The target is an MmcQ/YjbR family DNA-binding protein from a Planctomycetales bacterium.

Target sequence: MADFGFVRNFALSLPNARERSCYGTPAFYVGRTLFARFLNDGDSIVVKIDERDRERRMAADPQVFSVTDHYLNYPMMIVRLSAVDDDDLQELLRDACKVAAS

Starting minibinder: GYTKKEKKVYKKIKKQIKKKFGKRLSPEQVEQASDSVLQGLLEEGVTVAAIEENVEEQIEDILDHAEGVVKMVEQQQ

In silico complex, binder last:
């Protein structure tokens, strides 16, 4: 089971990743582009992801991956840490960092 | 509608969006983008106080969200 410590350590291991505050919570950036941040529910993060990959993930695992209505046209996805597989989480963070760098 | 504190924060967000995108968007479209940014933050559980205290430091994040809305509006034309 992934936790915020795992997310933080892994995100900061990624190329050019830096931690900054985003509305008072820890968040991870490449330059000025956010690629992941914690939500205040104690169990979720938001990750940068393109629309096609988001649709695929949400279709496959809708209890793990979601999006709010106001984010449909913003390239982010909510990930429930208590439910996500550790390898999937690492792949998502790695891909988010790569998207933010492009 | 918005509470008194939410309206204050809405105006701050709208000011930043208008400054960046005001030449590209109608006043109605500026309000749509401002609503989307504020509602998105509230829906994620960001408090009004946190938004108010951090608007200036988070301008780039606000504008990144707003850019997504602007691109959607421009594609509809």
């Amino acid at each position: 089971m992934a936790d915020f410590g795992f997310v933080r350590n892994f995100a900061l291991s990624l190329p050019n990743a830096r931690e900054r505050s985003c509305y008072g919570t820890p968040a991870f950036y490449v330059g000025r582009t956010l690629f992941a941040r914690f939500l205040n529910d104690g169990d979720s993060i938001v990750v940068k992801i393109d629309e096609r990959d988001r649709e695929r993930r949400m279709a496959a695992d809708p209890q793990v991956f979601s999006v709010t209505d106001h984010y449909l046209n913003y390239p982010m996805m909510i990930v429930r840490l208590s439910a996500v597989d550790d390898d999937d989480l690492q792949e998502l963070l790695r891909d988010a960092c790569k998207v933010a760098a492009s | 509608g918005y509470t008194k504190k939410e309206k204050k924060v809405y105006k701050k967000i709208k000011k930043q969006i208008k400054k960046k995108f005001g030449k590209r968007l109608s006043p109605e479209q500026v309000e749509q983008a401002s609503d989307s940014v504020l509602q998105g933050l509230l829906e994620e559980g960001v408090t009004v106080a946190a938004i108010e205290e951090n608007v200036e430091e988070q301008i780039e994040d606000i504008l990144d969200h707003a850019e997504g809305v602007v691109k959607m509006v421009e594609q509809q034309q």

All structures here are computer models, and every binding effect is predicted from them rather than measured.

What is the predicted outcome of swapping G to S at binder position 68?

Result: Impaired binding. The position is in helix 3, but the binder cannot be placed reliably on the target with either residue, so no contact explains the drop. The starting design remains the parent, the best design so far and the basis of the next mutant.

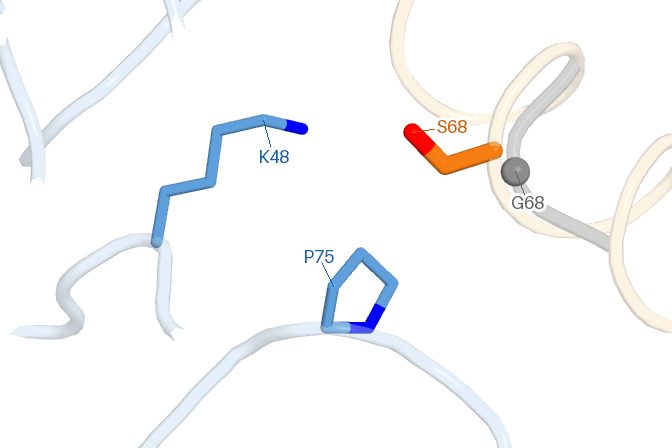
G to S at position 68 near target K48 and P75, with the old binder laid onto the new pose (old side chain gray, new one orange, target residues blue). Here and below, any dashes link polar atoms that lie close in one sampled model; the text goes by what most predictions agree on, which may be fewer bonds.

Should L to A at position 41 be considered a gain-of-binding swap?

Result: No, predicted binding is about the same. The parent has no dependable placement, while the mutant rests A41, in helix 2, against target Y23. That contact brings no clear advantage, and L41 stays.

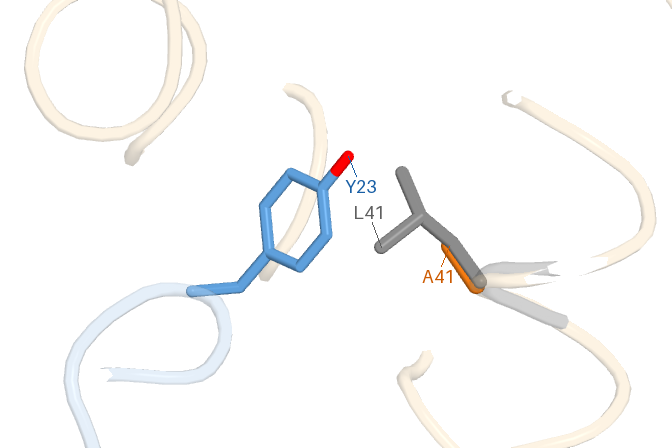
L to A at position 41 beside target Y23, with the old binder laid onto the new pose.

Does E to L at position 44 raise binding?

Result: It does, by a large predicted margin. Where the parent had no settled position, L44 in helix 2 now nestles among target L39, Y71, M76 and I78. This largely hydrophobic patch probably suits leucine much better than a charged glutamate, which is costly to bury. This mutant becomes the parent.

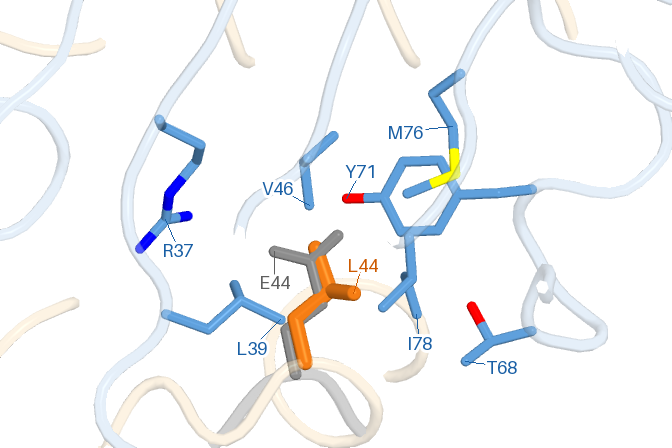
E to L at position 44 among target L39, Y71, M76 and I78.

How would you describe the impact of E to Q at position 43 on binding?

Result: Strongly negative, the prediction says. In helix 2, E43 lies against target T68 and H70 and hydrogen bonds to both, including the H70 backbone. Glutamine removes a negative charge close to target D69, yet the mutant has no reliable placement. The carboxylate's hydrogen bonds seem to outweigh any repulsion, and E43 is kept.

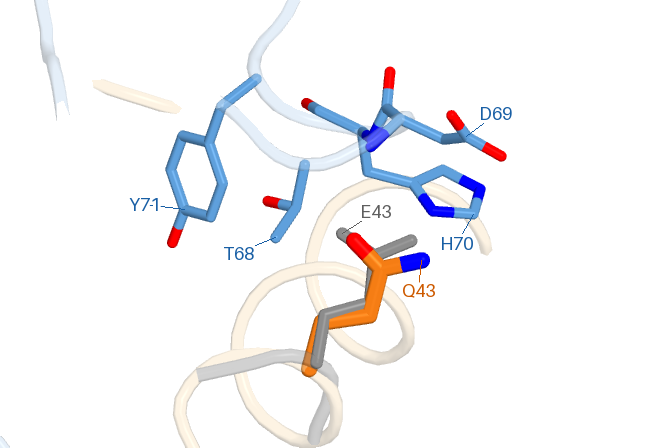
E to Q at position 43, overlaid on the parent's pose near target T68, D69 and H70.

Would a mutant with L to Y at position 41, E to M at position 43 and Q to M at position 58 be a stronger or a weaker candidate?

Result: Much weaker, as modelled. In the parent, L41 touches target Y23, E43 bonds to target T68 and H70, and Q58 in helix 3 meets target C22 and Y23. The mutant finds no convincing fit and is dropped. Losing the glutamate may contribute, but the three effects cannot be separated.

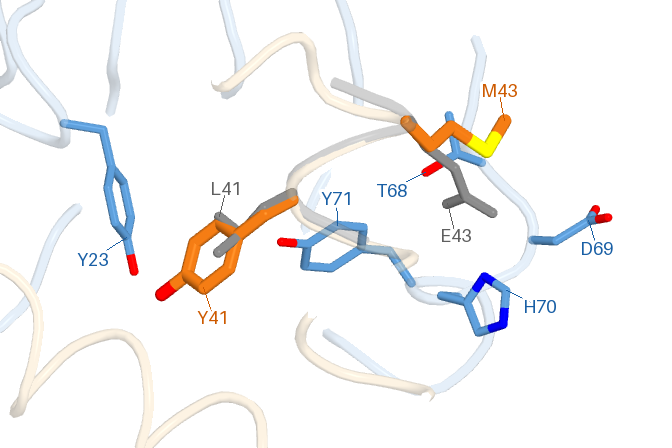
E to M at position 43 and L to Y at position 41, overlaid on the parent's pose near target Y23, T68 and H70.

What binding outcome is computed for E to K at position 43?

Result: Severely impaired binding. Lysine might complement target D69, but its side chain cannot accept hydrogen bonds from target T68 and H70, and the binder's placement becomes uncertain. As with glutamine, this suggests a need for the carboxylate. The parent is unchanged.

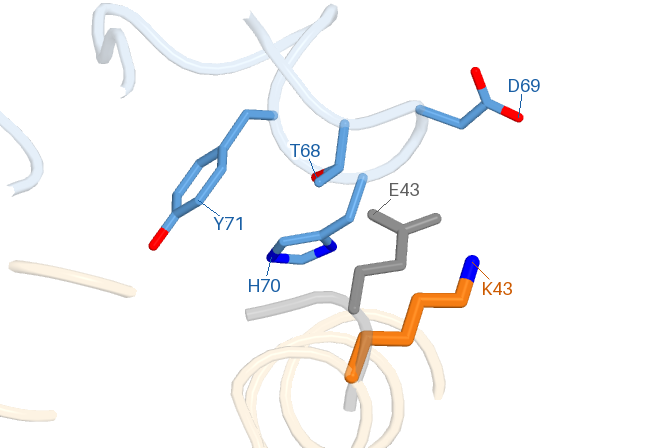
E to K at position 43 with target T68, D69, H70 and Y71.

Do G to T at position 40, Q to W at position 58 and H to M at position 65 together make a gain-of-binding mutant?

Result: No, a large loss is predicted. In the parent, G40 in helix 2 grazes target H70 and Y71, and Q58 sits against target C22 and Y23. H65 in helix 3 contacts target Y71 and Y74 and hydrogen bonds to the target H70 backbone, while its own backbone bonds to Y74. The mutant has no trustworthy placement and is discarded. Added bulk or lost hydrogen bonding could be responsible, though no single swap can be blamed.

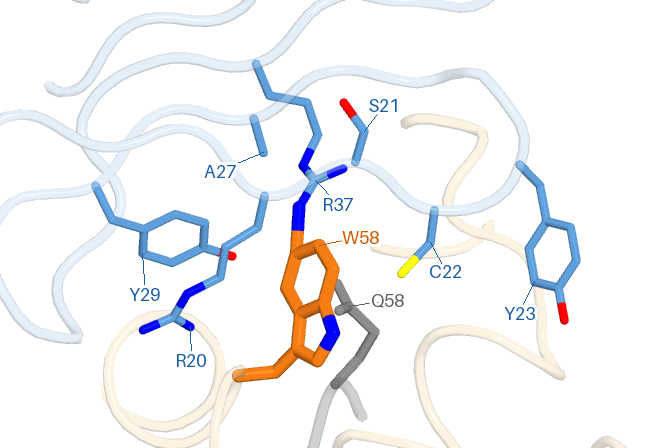
Q to W at position 58 with target residues including C22, Y23 and Y29.

Does M to S at position 72 raise binding?

Result: It doesn't; predicted binding is essentially flat. M72 in helix 3 leans on target N73, and serine keeps that contact while adding a hydrogen bond. The bond may do little more than replace one with water. The parent keeps M72.

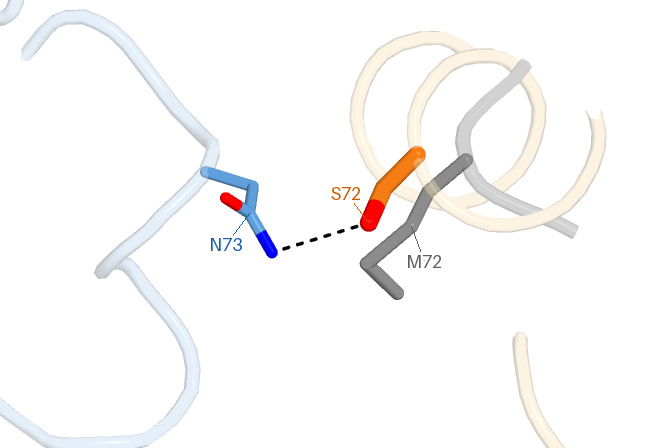
M to S at position 72 beside target N73.

What impact does L to F at position 41 have on binding?

Result: A very negative one, according to the prediction. Like leucine, phenylalanine lies against target Y23, but binder I51 loses its contact with that tyrosine and binder A50 gains one. The larger ring may disturb how the binder fits around Y23. The swap is not kept.

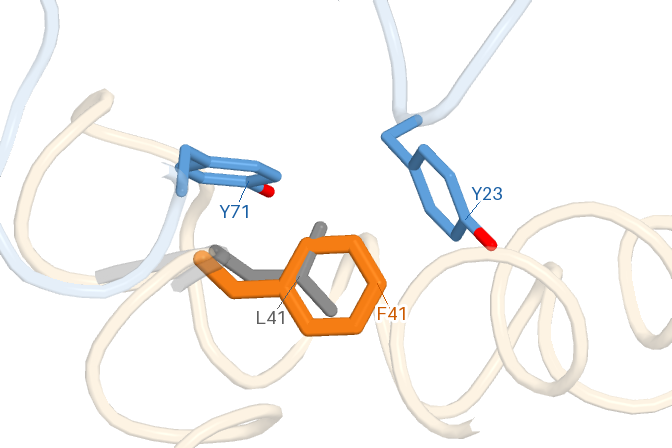
L to F at position 41 with target Y23 and Y71.

Would E to R at position 57 make a stronger or a weaker candidate?

Result: Far weaker, it seems from the model. E57 in helix 3 only brushes target R20 and S21, yet with arginine the binder has no clear placement. Repulsion from target R20 is plausible, although such faint contacts do not establish a cause. E57 stays.

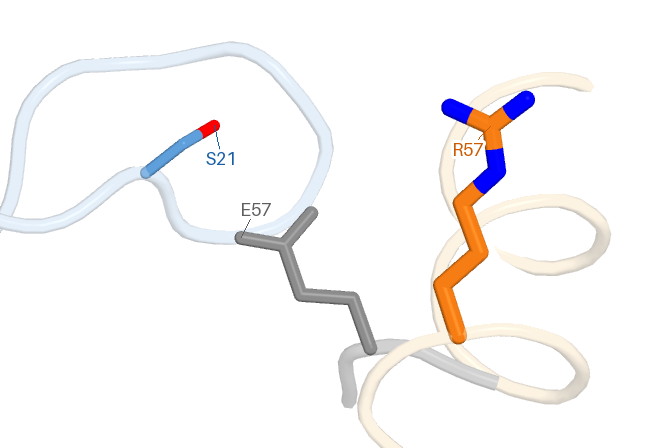
E to R at position 57, overlaid on the parent's pose near target S21.

How would you characterise the outcome of L to N at position 41?

Result: Greatly impaired binding is predicted. Asparagine still touches target Y23 and adds a hydrogen bond to target R37. Elsewhere, binder L44 loses contact with target M76, and binder E43 is no longer close to target D69. Together with the phenylalanine mutant, this suggests that the present fit depends on both leucine's shape and its nonpolar character. The parent stands.

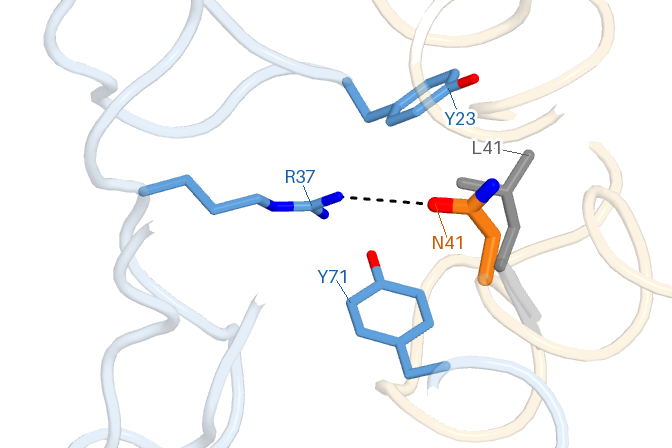
L to N at position 41 with target Y23, R37 and Y71.

Should L to F at position 44 count as a gain-of-binding swap?

Result: No, it loses much of its predicted binding. Leucine fits among target L39, Y71, M76 and I78, whereas phenylalanine leaves the binder without a settled position. Being hydrophobic is apparently not enough, and the rigid ring may be too large. L44 is retained.

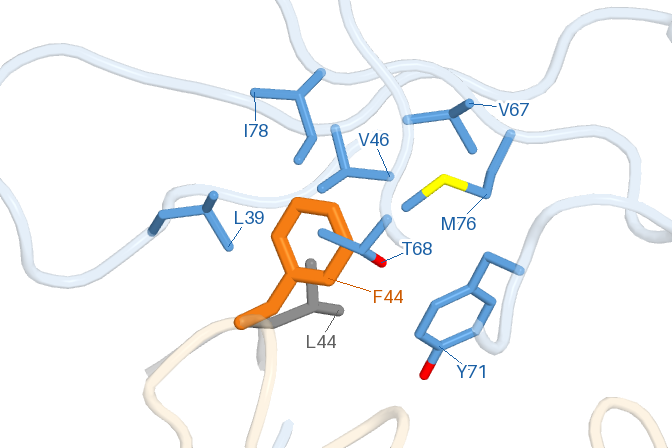
L to F at position 44, overlaid on the parent's pose among target L39, Y71, M76 and I78.

Does E44's replacement in the parent bind any better after a further swap, L to R at position 44?

Result: It doesn't; computed binding falls sharply. Leucine's hydrophobic contacts give way to an uncertain placement. With glutamate and arginine both faring poorly here, the patch probably disfavors charge of either sign. The parent again keeps L44.

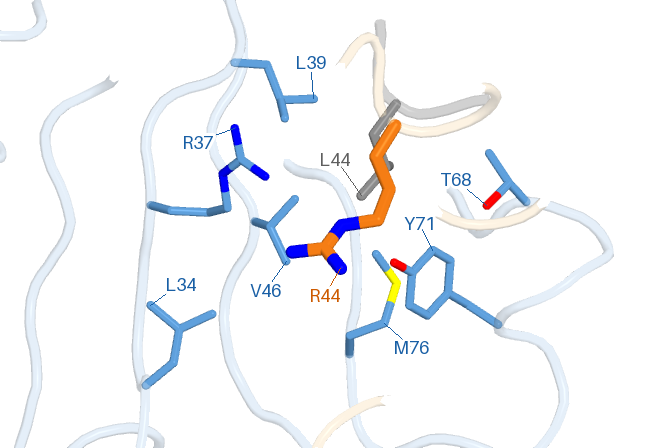
L to R at position 44, overlaid on the parent's pose near target R37, L39, Y71 and M76.

How would you describe the impact of G to H at position 68?

Result: Positive, going by the prediction. Glycine scarcely reaches target Y74, while histidine lies against both Y74 and P75, its ring probably covering surface that was left unused. The earlier serine had no such ring, and it was tried in a binder that lacked L44 and a defined placement. This mutant becomes the parent.

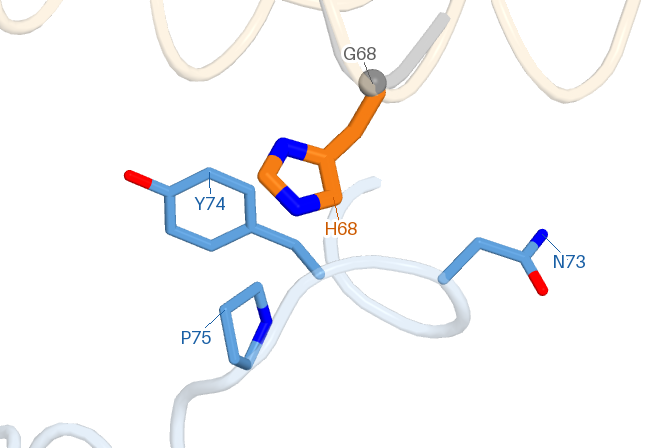
G to H at position 68 with target N73, Y74 and P75.

Would I to L at position 59 give a stronger or a weaker candidate?

Result: Neither; it seems equivalent in the model. This helix 3 position makes no lasting contact with the target as either residue, so a conservative swap presumably leaves the interface alone. I59 stays.

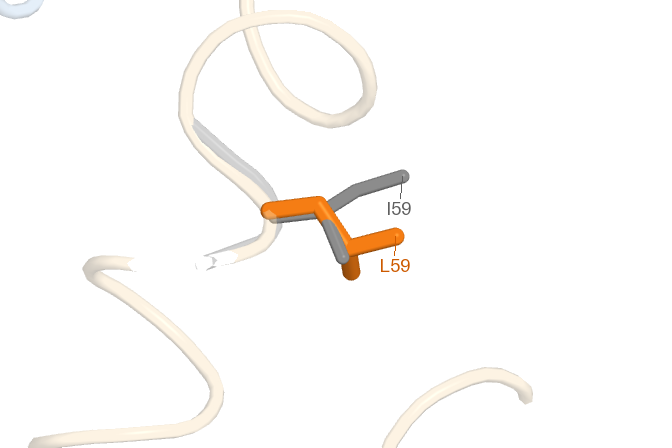
I to L at position 59, with no target residue near enough to draw.

What is the predicted outcome of combining S to I at position 36, E to D at position 60 and M to W at position 72?

Result: Improved binding. In helix 2, S36 hardly meets target H70, whereas isoleucine settles against it. In helix 3, the shorter D60 keeps the salt bridge to target R32 but gives up glutamate's packing there, and W72 contacts target N73 as methionine did. Better coverage of H70 may help, but no mutant isolates any of these swaps. All three pass into the new parent.

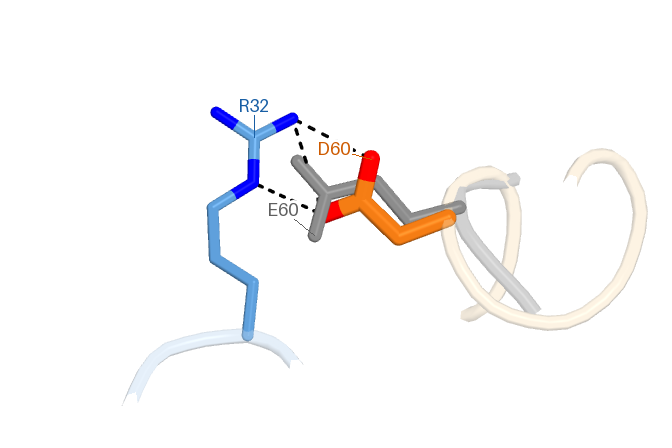
E to D at position 60 beside target R32.

Is Q to L at position 58 a gain-of-binding swap?

Result: No, a steep loss is expected. Glutamine rests against target C22 and Y23, while leucine only skims C22 and no longer meets Y23. The shorter, branched side chain probably lacks the reach or shape for this site. Methionine and tryptophan also appeared in poor mutants, though alongside other swaps. Q58 is kept.

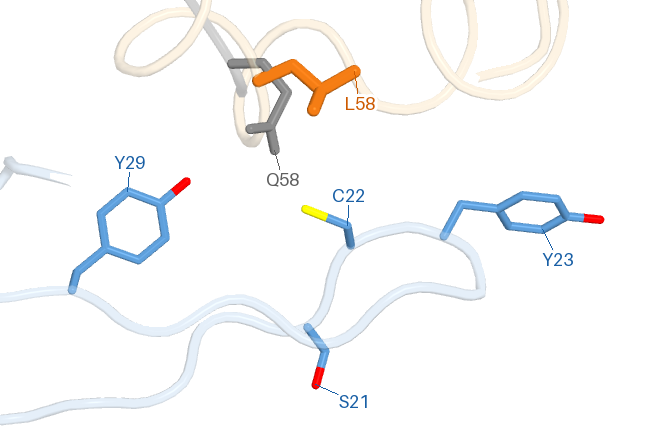
Q to L at position 58 with target S21, C22, Y23 and Y29.

Does A to K at position 50 raise binding?

Result: It doesn't; it greatly lowers predicted binding. A50 in helix 3 makes glancing contact with target Y23, and lysine lies against target G24 instead. A long, charged side chain may sit awkwardly by this loop, but the contacts alone do not explain so large a drop. A50 stays.

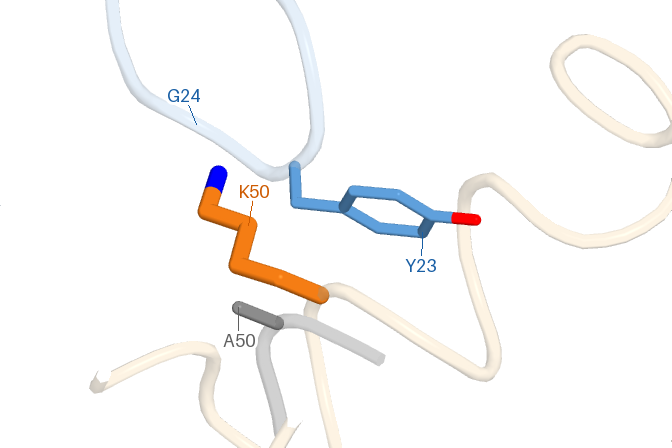
A to K at position 50 with target Y23 and G24.

Which design comes out best overall?

It is the last parent, which carries S to I at position 36, E to L at position 44, E to D at position 60, G to H at position 68 and M to W at position 72. Its interface is modelled with confidence, and its predicted binding is far better than that of the starting design.

Final sequence: GYTKKEKKVYKKIKKQIKKKFGKRLSPEQVEQASDIVLQGLLELGVTVAAIEENVEEQIDDILDHAEHVVKWVEQQQ

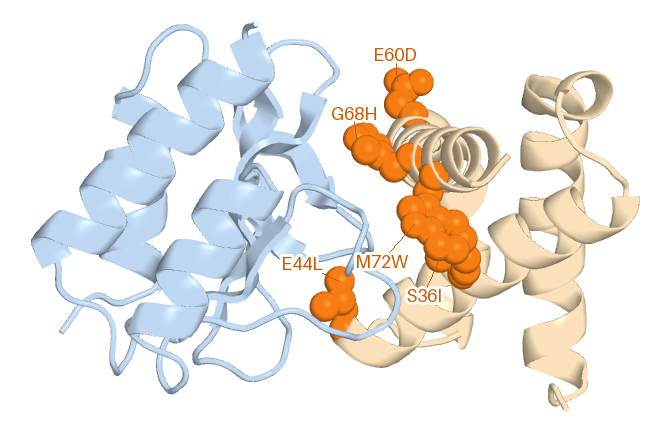
The final complex, with the target pale blue, the binder pale orange and the side chains that differ from the start as orange spheres.

What does this target want from a binder?

Above all, the predictions favor leucine at binder position 44, set into the hydrophobic patch of target L39, Y71, M76 and I78. Next to it they favor glutamate at position 43, hydrogen bonding to target T68 and H70 despite the nearby D69. Around target Y23 they prefer binder L41, Q58 and a small A50, with binder V46 and N54 also in contact.

Along helix 3, the predictions favor histidine at position 68 against target Y74 and P75. The modelled interface also pairs an acidic residue at position 60 with target R32, and has binder D61, D64 and H65 hydrogen bonding to target Y29, Y74 and the H70 backbone, respectively, though none of these was probed alone. Binder I36, D60 and W72 are supported only as a group.

The predictions argue against a charge or an aromatic ring at position 44, losing the carboxylate at 43, a bulkier or polar residue at 41, leucine at 58, and long, positively charged side chains at 50 or 57.